The target was a DUF3192 domain-containing protein from Segatella buccae. Its site combined strands bearing hydrophobic and polar side chains with a helix and loops near the start of the chain.

Target sequence: MSRFAREPVKLGMTKSEVVAKMGTPFRTDTYMEGEKHIDVLYYKENLRVGVTPYDVTTTLLFEDGILKSIKQDDKLLQENSVKVDIDKK

Starting antibody Fv: VH: EVQLVESGGGLVQPGGSLRLSCAASGFTFSSYFMHWVRQAPGKGLEWVAYIYAKYGHTYYADSVKGRFTISADTSKNTAYLQMNSLRAEDTAVYYCARAYGEGLGFLGPYLLFAYWGQGTLVTVSS VL: DIQMTQSPSSLSASVGDRVTITCRASQSIDNLLAWYQQKPGKAPKLLIYSASYLYSGVPSRFSGSRSGTDFTLTISSLQPEDFATYYCQQYESDSPTFGQGTKVEIK

Predicted complex (target, then binder):
């Protein structure tokens, strides 16, 4: 289960509040867009749905320190049709 | 606006088959886990199955595994529940539900039911 | 499967009363618990997720809490529109399960 399901974040939260809940992001981008200070925090997770593994990236966009956008992209990790026999009970 | 409309319910004999449909609108259909949840008359809620259309992943409750098949047609924004070998205990209102957020963990898990249809009644009786 | 046990099965209360409904999980589910409200003839509505977070548009008189595997839904001041059946649901596992429901009747 994603950490974002366990420790929910909401639009309108401050960057400090989010980092306190979620810990250090895997990556942070900071730039100006017009007069707005933009921070983008990236979190990565490896998750399973049933036995299927996914790589999940959560992207948090802050304008002037306030969470304005949450985006999540999942990527299937296993691309081979042949599976290694890993389960013995 | 998010809308879910179930159809296909009705009266069917034990051992029979029925296909339910859930027509969805107001969101990117393939990006959300779609669920069937049922409620027998006067009883509580029971999760039945889910589908994640982005990858075609499905999962079933033990009570229906092998008899029910969940599927989706992304070109029609529609989820389906094919119910075979129906039993009296399958009698229920069947709800279609959409997960709270996109994918695996946006604002809540794929197993959190934020939007529901109004349900369709399936009666399995001789 | 993770079993969810609600109590009480039903209760009667007056407008303005504080109402408490309890849900116990058969094993640890962390805070991965939701509360739903269902009125007769209608689909359930999500009230609370992650044990204590209010879903958008839910009145602030609703609150949720957790102590270990025991979860509580509280309505601080019962209103006439709160007549309904309430369900808890765990979503820690891929086989989500619901409590049996608590019917709240207005005196």
């Amino acid at each position: 289960m994603s950490r974002f399901a366990r420790e929910p974040v909401k639009l309108g939260m401050t960057k400090s509040e989010v980092v306190a809940k979620m810990g250090t992001p895997f990556r942070t981008d900071t730039y100006m867009e017009g007069e707005k200070h933009i921070d983008v925090l990236y979190y990565k997770e490896n998750l399973r749905v049933g036995v299927t593994p996914y790589d999940v990236t959560t992207t948090l966009l802050f304008e002037d320190g306030i969470l304005k956008s949450i985006k999540q992209d999942d990527k299937l990790l296993q691309e081979n049709s042949v599976k290694v026999d890993i389960d013995k009970k | 606006e998010v809308q879910l409309v179930e159809s296909g319910g009705g009266l069917v004999q034990p051992g029979g088959s029925l296909r339910l449909s859930c027509a969805a609108s107001g969101f990117t259909f393939s990006s959300y886990f779609m669920h069937w949840v049922r409620q027998a008359p006067g009883k509580g809620l029971e999760w039945v199955a889910y589908i994640y259309a982005k990858y075609g992943h499905t999962y079933y409750a033990d009570s229906v595994k092998g008899r029910f098949t969940i599927s989706a047609d992304t070109s029609k924004n529609t989820a389906y529940l094919q119910m075979n070998s129906l039993r009296a205990e399958d009698t229920a209102v069947y709800y279609c539900a959409r997960a709270y957020g996109e994918g695996l963990g946006f604002l809540g898990p794929y197993l959190l039911f934020a939007y529901w249809g109004q349900g369709t009644l399936v009666t399995v009786s001789s | 499967d993770i079993q969810m046990t609600q109590s009480p099965s039903s209760l009667s209360a007056s407008v303005g009363d504080r109402v408490t409904i309890t849900c116990r999980a058969s094993q640890s589910i962390d805070n991965l618990l939701a509360w739903y409200q269902q009125k007769p003839g209608k689909a359930p509505k999500l009230l609370i997720y992650s044990a204590s977070y209010l879903y958008s548009g839910v009145p602030s008189r609703f609150s949720g809490s957790r102590s270990g595997t025991d979860f509580t839904l509280t309505i601080s001041s019962l209103q006439p529109e709160d007549f309904a059946t309430y369900y808890c649901q765990q979503y820690e596992s891929d086989s989500p399960t619901f409590g049996q429901g608590t019917k709240v009747e207005i005196k």

All structures and binding outcomes here came from computation, not measurement. Numbering runs sequentially along each chain. Antibody positions are labelled heavy-chain or light-chain, and residues without a label belong to the target. Each step modified the reference, the best design up to that point.

Step 1 changed heavy-chain L to R at position 107 and P to W at position 109, both in CDR-H3. Predicted affinity fell. The leucine had rested against target V9 and I70, and the proline against M1 and A5. The variant could not be placed reliably, so its contacts offered no explanation.

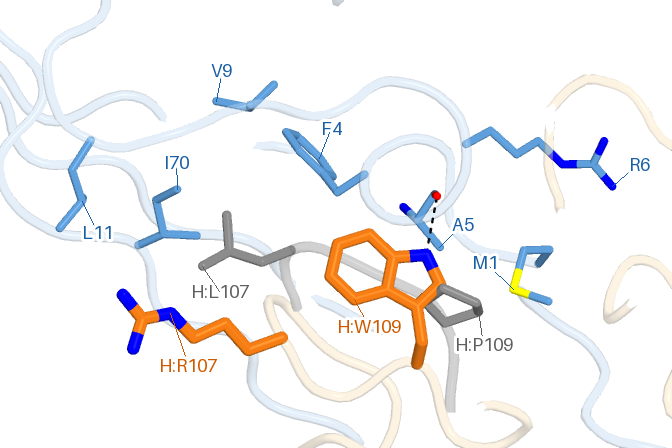
Heavy-chain L to R at 107 and P to W at 109 near M1, A5, V9 and I70, with old side chains gray, new ones orange and target residues blue. Each close-up shows one of several predicted models, with close polar atoms joined by dashes; only those that persist from model to model count as bonds in the text.

Step 2 changed heavy-chain H to D at position 57 (CDR-H2) and G to S at position 103 (CDR-H3). The pair was predicted to boost binding and entered the reference. Histidine had hydrogen-bonded to Y54, whereas aspartate bonded to both T52 and Y54. The serine made no lasting contact, which suggested, without proving, that the aspartate mattered more.

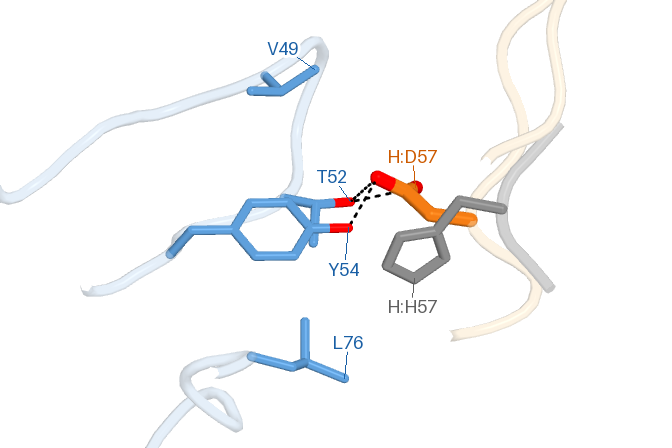
Heavy-chain H to D at 57, beside T52 and Y54.

Step 3, heavy-chain F to V at position 106 and Y to N at position 110 in CDR-H3, was expected to hurt. Phenylalanine had covered L47, V49, Y54, V56 and D74; in a shifted pose, valine met F4 and I70 instead. Asparagine only grazed V49, where tyrosine had contacted both M1 and V49. The smaller side chains probably covered this surface less well.

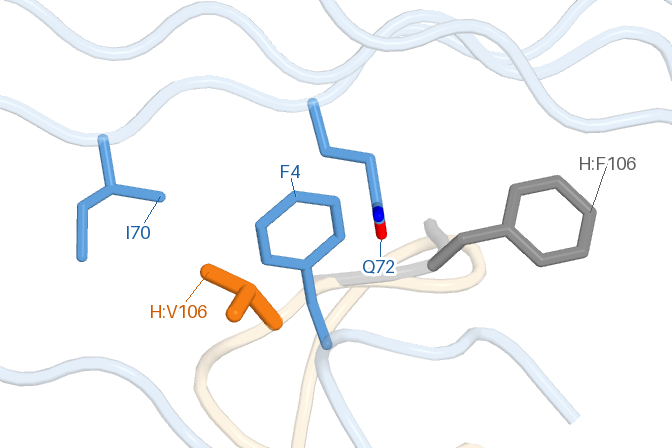
Heavy-chain F to V at 106 near F4, I70 and Q72, with the old binder overlaid on the new pose.

In step 4, heavy-chain D to M at position 57 and F to I at position 106 made predicted affinity fall sharply. Methionine lay against V49 and Y54 but could not replace the aspartate's hydrogen bonds. Isoleucine lost the contacts with L47 and V56 and a backbone hydrogen bond to Q72.

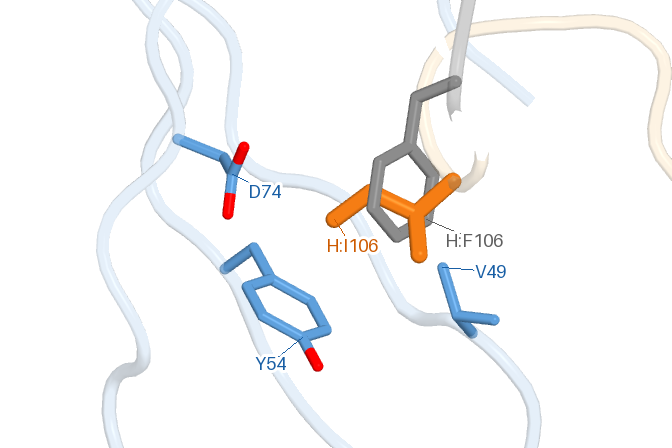
Heavy-chain F to I at 106 near V49, Y54 and D74, overlaid in the new pose.

Step 5 combined heavy-chain F to Y at position 106 with light-chain D to L at position 94 (CDR-L3), and was computed to be strongly unfavorable. The pose shifted, and the ring left the patch around V49 for I70 and Q72, perhaps because its hydroxyl was hard to bury. Leucine gave up the aspartate's hydrogen bond to the G50 backbone.

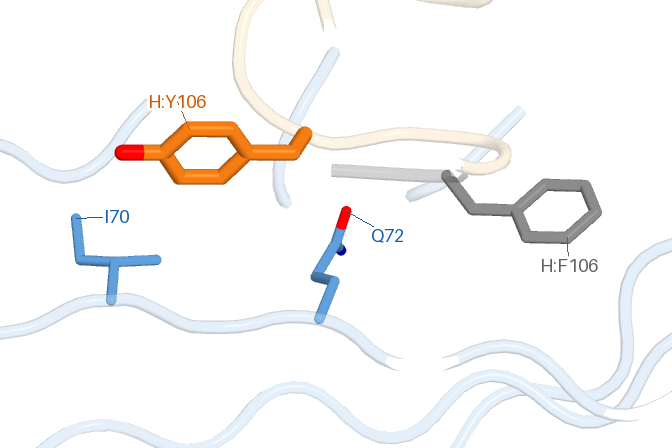
Heavy-chain F to Y at 106 near I70 and Q72, overlaid in the new pose.

Step 6 changed heavy-chain F to N at position 33 (CDR-H1) and Y to W at position 59 (CDR-H2), leaving a design much less likely to bind, by the model. Tryptophan kept the contact with G50 and added V51, but asparagine scarcely reached V49. Losing the phenylalanine's hydrophobic cover there may have outweighed any gain.

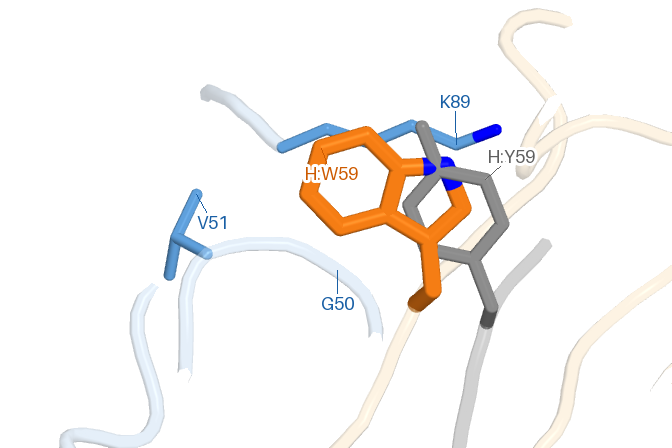
Heavy-chain Y to W at 59, beside G50 and V51.

Step 7, heavy-chain D to I at position 57 and P to K at position 109, was predicted to diminish binding greatly. No dependable pose emerged, so the fate of the proline's contact with M1 was unknown. An isoleucine side chain could not, however, supply the hydrogen bonds to T52 and Y54.

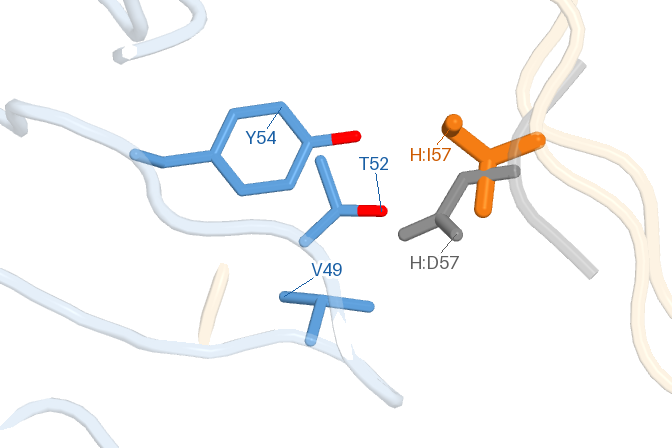
Heavy-chain D to I at 57, near V49, T52 and Y54.

Step 8 changed heavy-chain Y to H at position 52, with light-chain L to F at position 32 and D to S at position 94. Predicted affinity fell steeply. The tyrosine had hydrogen-bonded to D74, the leucine had touched M1 and R6, and the aspartate had engaged G50. The new pose was too uncertain to interpret.

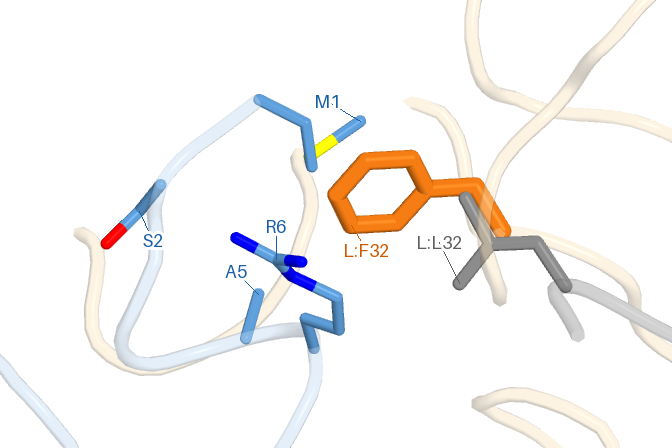
Light-chain L to F at 32, near M1, A5 and R6.

Step 9 changed heavy-chain Y to R at position 52 and L to I at position 107. Predicted affinity rose, and this design became the reference. In CDR-H2, arginine replaced a neutral hydrogen bond to D74 with a salt bridge and also bonded to Y54. Isoleucine sat against Y54, V56 and D74 rather than I70 and Q72, while keeping the backbone bond to Q72. Charge pairing, repacking or both could have contributed.

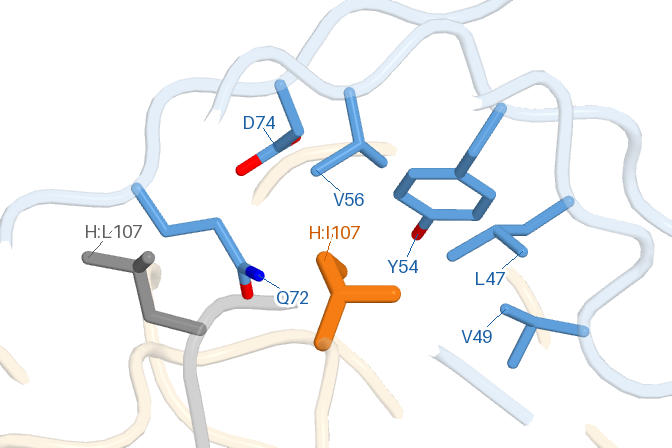
Heavy-chain L to I at 107 near Y54, V56, Q72 and D74, overlaid in the new pose.

Step 10 joined heavy-chain R to V at position 52 with light-chain E to I at position 92 and D to E at position 94. It was expected to hurt badly. The new glutamate preserved the bond to G50, but valine forfeited the salt bridge to D74 and isoleucine the one to R6, the likely costs.

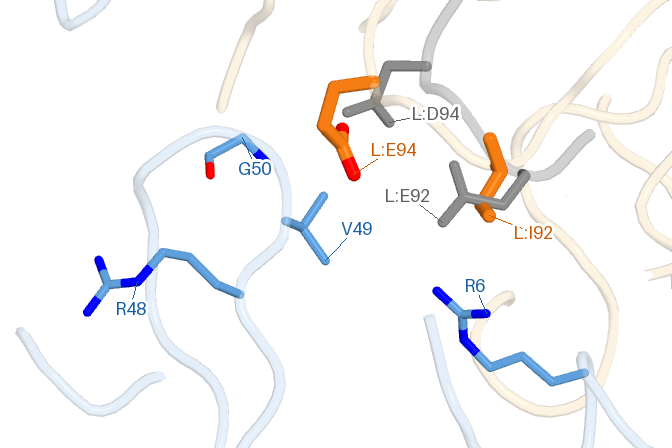
Light-chain D to E at 94 and E to I at 92, near R6, V49 and G50.

Step 11, heavy-chain D to N at position 57 and I to L at position 107, was computed to be unfavorable. Asparagine hydrogen-bonded to T52 as well as Y54, and leucine kept the isoleucine's partners, so local contacts did not explain the result. Nearby, heavy-chain Y50 and Y59 lost their hold on target G50.

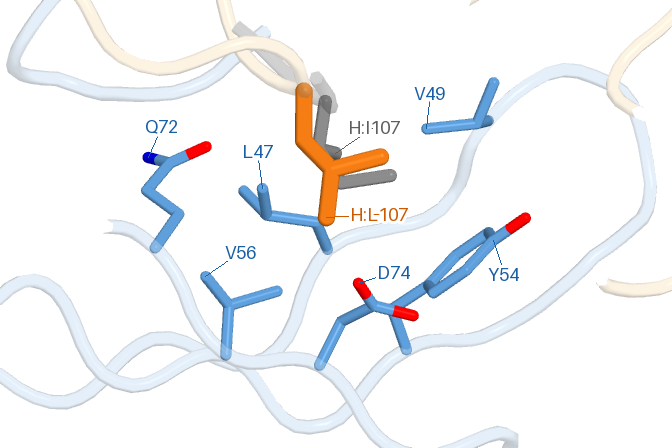
Heavy-chain I to L at 107, among Y54, V56, Q72 and D74.

In step 12, heavy-chain D to V at position 57 and light-chain D to Q at position 30 (CDR-L1) were predicted to diminish binding markedly. Valine lost the hydrogen bond to Y54 and hardly met T52. Glutamine reduced a salt bridge with R6 to a neutral hydrogen bond, so both changes plausibly weakened polar pairing.

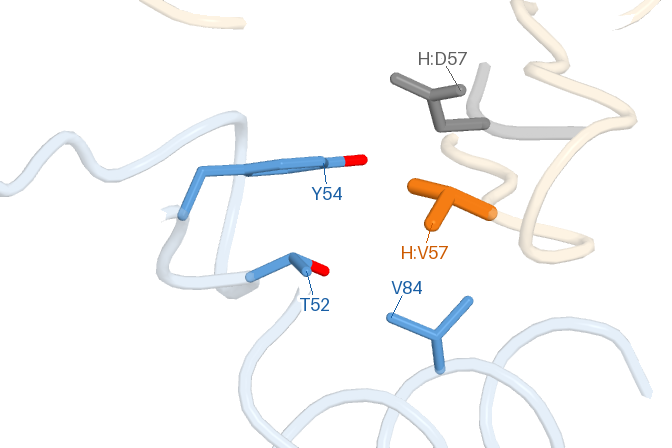
Heavy-chain D to V at 57, beside T52 and Y54.

Step 13 changed heavy-chain Y to V at position 55 (CDR-H2) and light-chain E to Q at position 92. By the model, binding became far less likely. Tyrosine had spanned Y54, K75 and L76 while hydrogen-bonding to D74; the short valine merely brushed Y54. Glutamine still bonded to R6, but without a complementary charge.

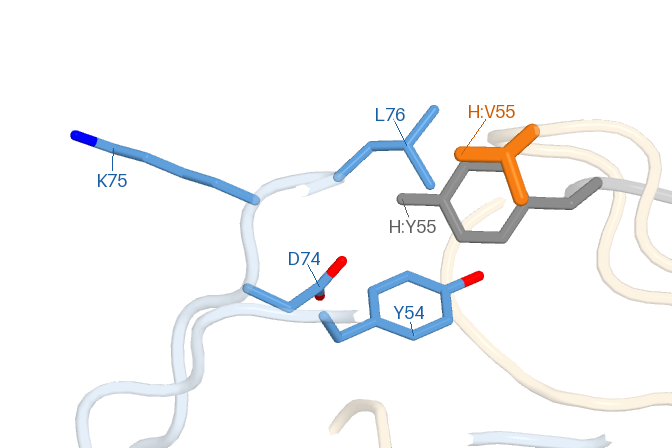
Heavy-chain Y to V at 55, near Y54, D74, K75 and L76.

With step 14, heavy-chain Y to M at position 59 and light-chain D to Y at position 30, predicted affinity fell. Methionine maintained the contact with G50. The new tyrosine leaned on R6 in place of a salt bridge, again suggesting that this arginine preferred an acidic partner.

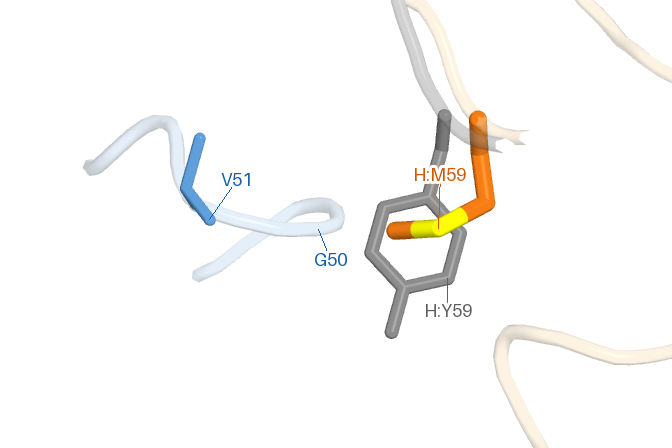
Heavy-chain Y to M at 59, beside G50 and V51.

Step 15, heavy-chain R to S at position 52 and light-chain L to F at position 32, was computed to be highly unfavorable. Phenylalanine met M1, A5 and R6 just as leucine had. Serine held neither Y54 nor D74, making the missing arginine the more apparent cause, although light-chain R66 also came close to the like-charged target R6.

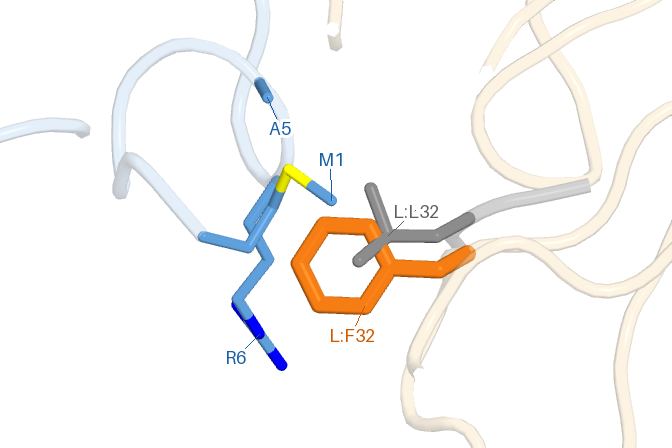
Light-chain L to F at 32, beside M1, A5 and R6.

Step 16 changed heavy-chain R to S at position 52 and Y to E at position 59, plus light-chain E to Q at position 92. It was expected to hurt severely. The salt bridges to D74 and R6 disappeared along with the tyrosine's packing against G50, and none of the replacements made a firm contact.

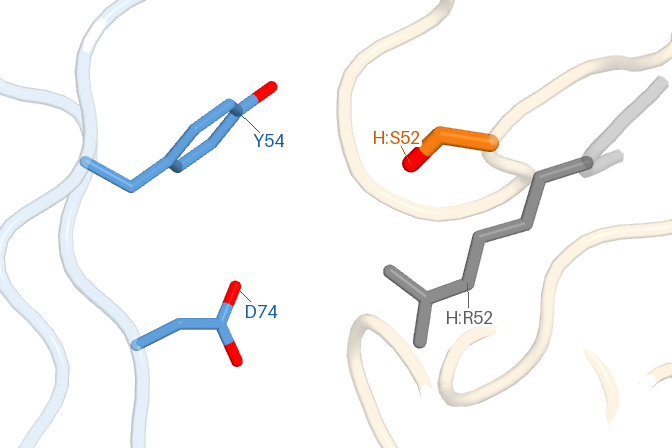
Heavy-chain R to S at 52, near Y54 and D74.

Step 17 changed heavy-chain G to W at position 108 and P to A at position 109, plus light-chain Y to F at position 91. The set was predicted to boost binding and was kept. Glycine had offered a backbone hydrogen bond to Q72, whereas tryptophan spread across S2, F4 and A5. Alanine made no steady contact and phenylalanine only glancing ones, little different from their predecessors. Burial of the large ring was a plausible explanation, though it was not tested alone.

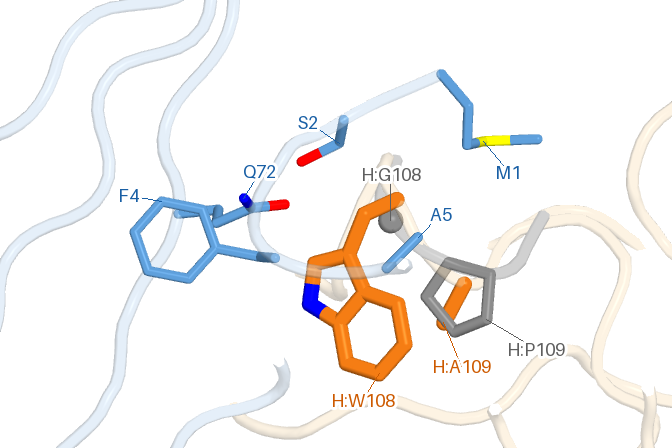
Heavy-chain G to W at 108 and P to A at 109, near M1, S2, F4, A5 and Q72.

The best design carried the changes from steps 2, 9 and 17. Its interface was modelled with confidence, and its predicted binding was far better than at the start.

Final sequences: VH: EVQLVESGGGLVQPGGSLRLSCAASGFTFSSYFMHWVRQAPGKGLEWVAYIRAKYGDTYYADSVKGRFTISADTSKNTAYLQMNSLRAEDTAVYYCARAYGESLGFIWAYLLFAYWGQGTLVTVSS VL: DIQMTQSPSSLSASVGDRVTITCRASQSIDNLLAWYQQKPGKAPKLLIYSASYLYSGVPSRFSGSRSGTDFTLTISSLQPEDFATYYCQQFESDSPTFGQGTKVEIK

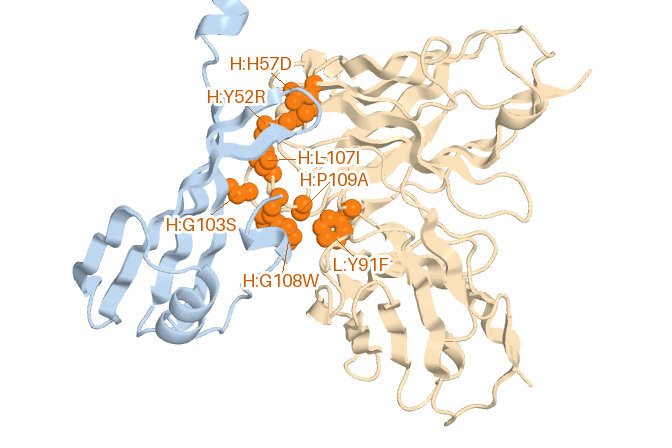
The whole final complex, with the target pale blue, the binder pale orange and side chains that differ from the start as orange spheres.

Because changes always came in groups, preferences at single positions remained inferences. Along the target's strands, the predictions favored a positive heavy-chain R52 opposite D74, an aromatic heavy-chain Y55 across target Y54, K75 and L76, and a hydrogen-bonding heavy-chain D57 beside T52 and Y54. They also favored hydrophobic cover: heavy-chain F33 and Y110 on target V49, heavy-chain F106 and I107 on the strand surface, and a large heavy-chain W108 against the first helix. Acidic side chains suited light-chain positions 30 and 92 near R6, and position 94 near the G50 backbone. The choices to avoid, by the model, were nonpolar residues at heavy-chain position 57, small ones at heavy-chain positions 33, 52 and 55, replacement of heavy-chain F106, and removal of the charges facing D74 and R6.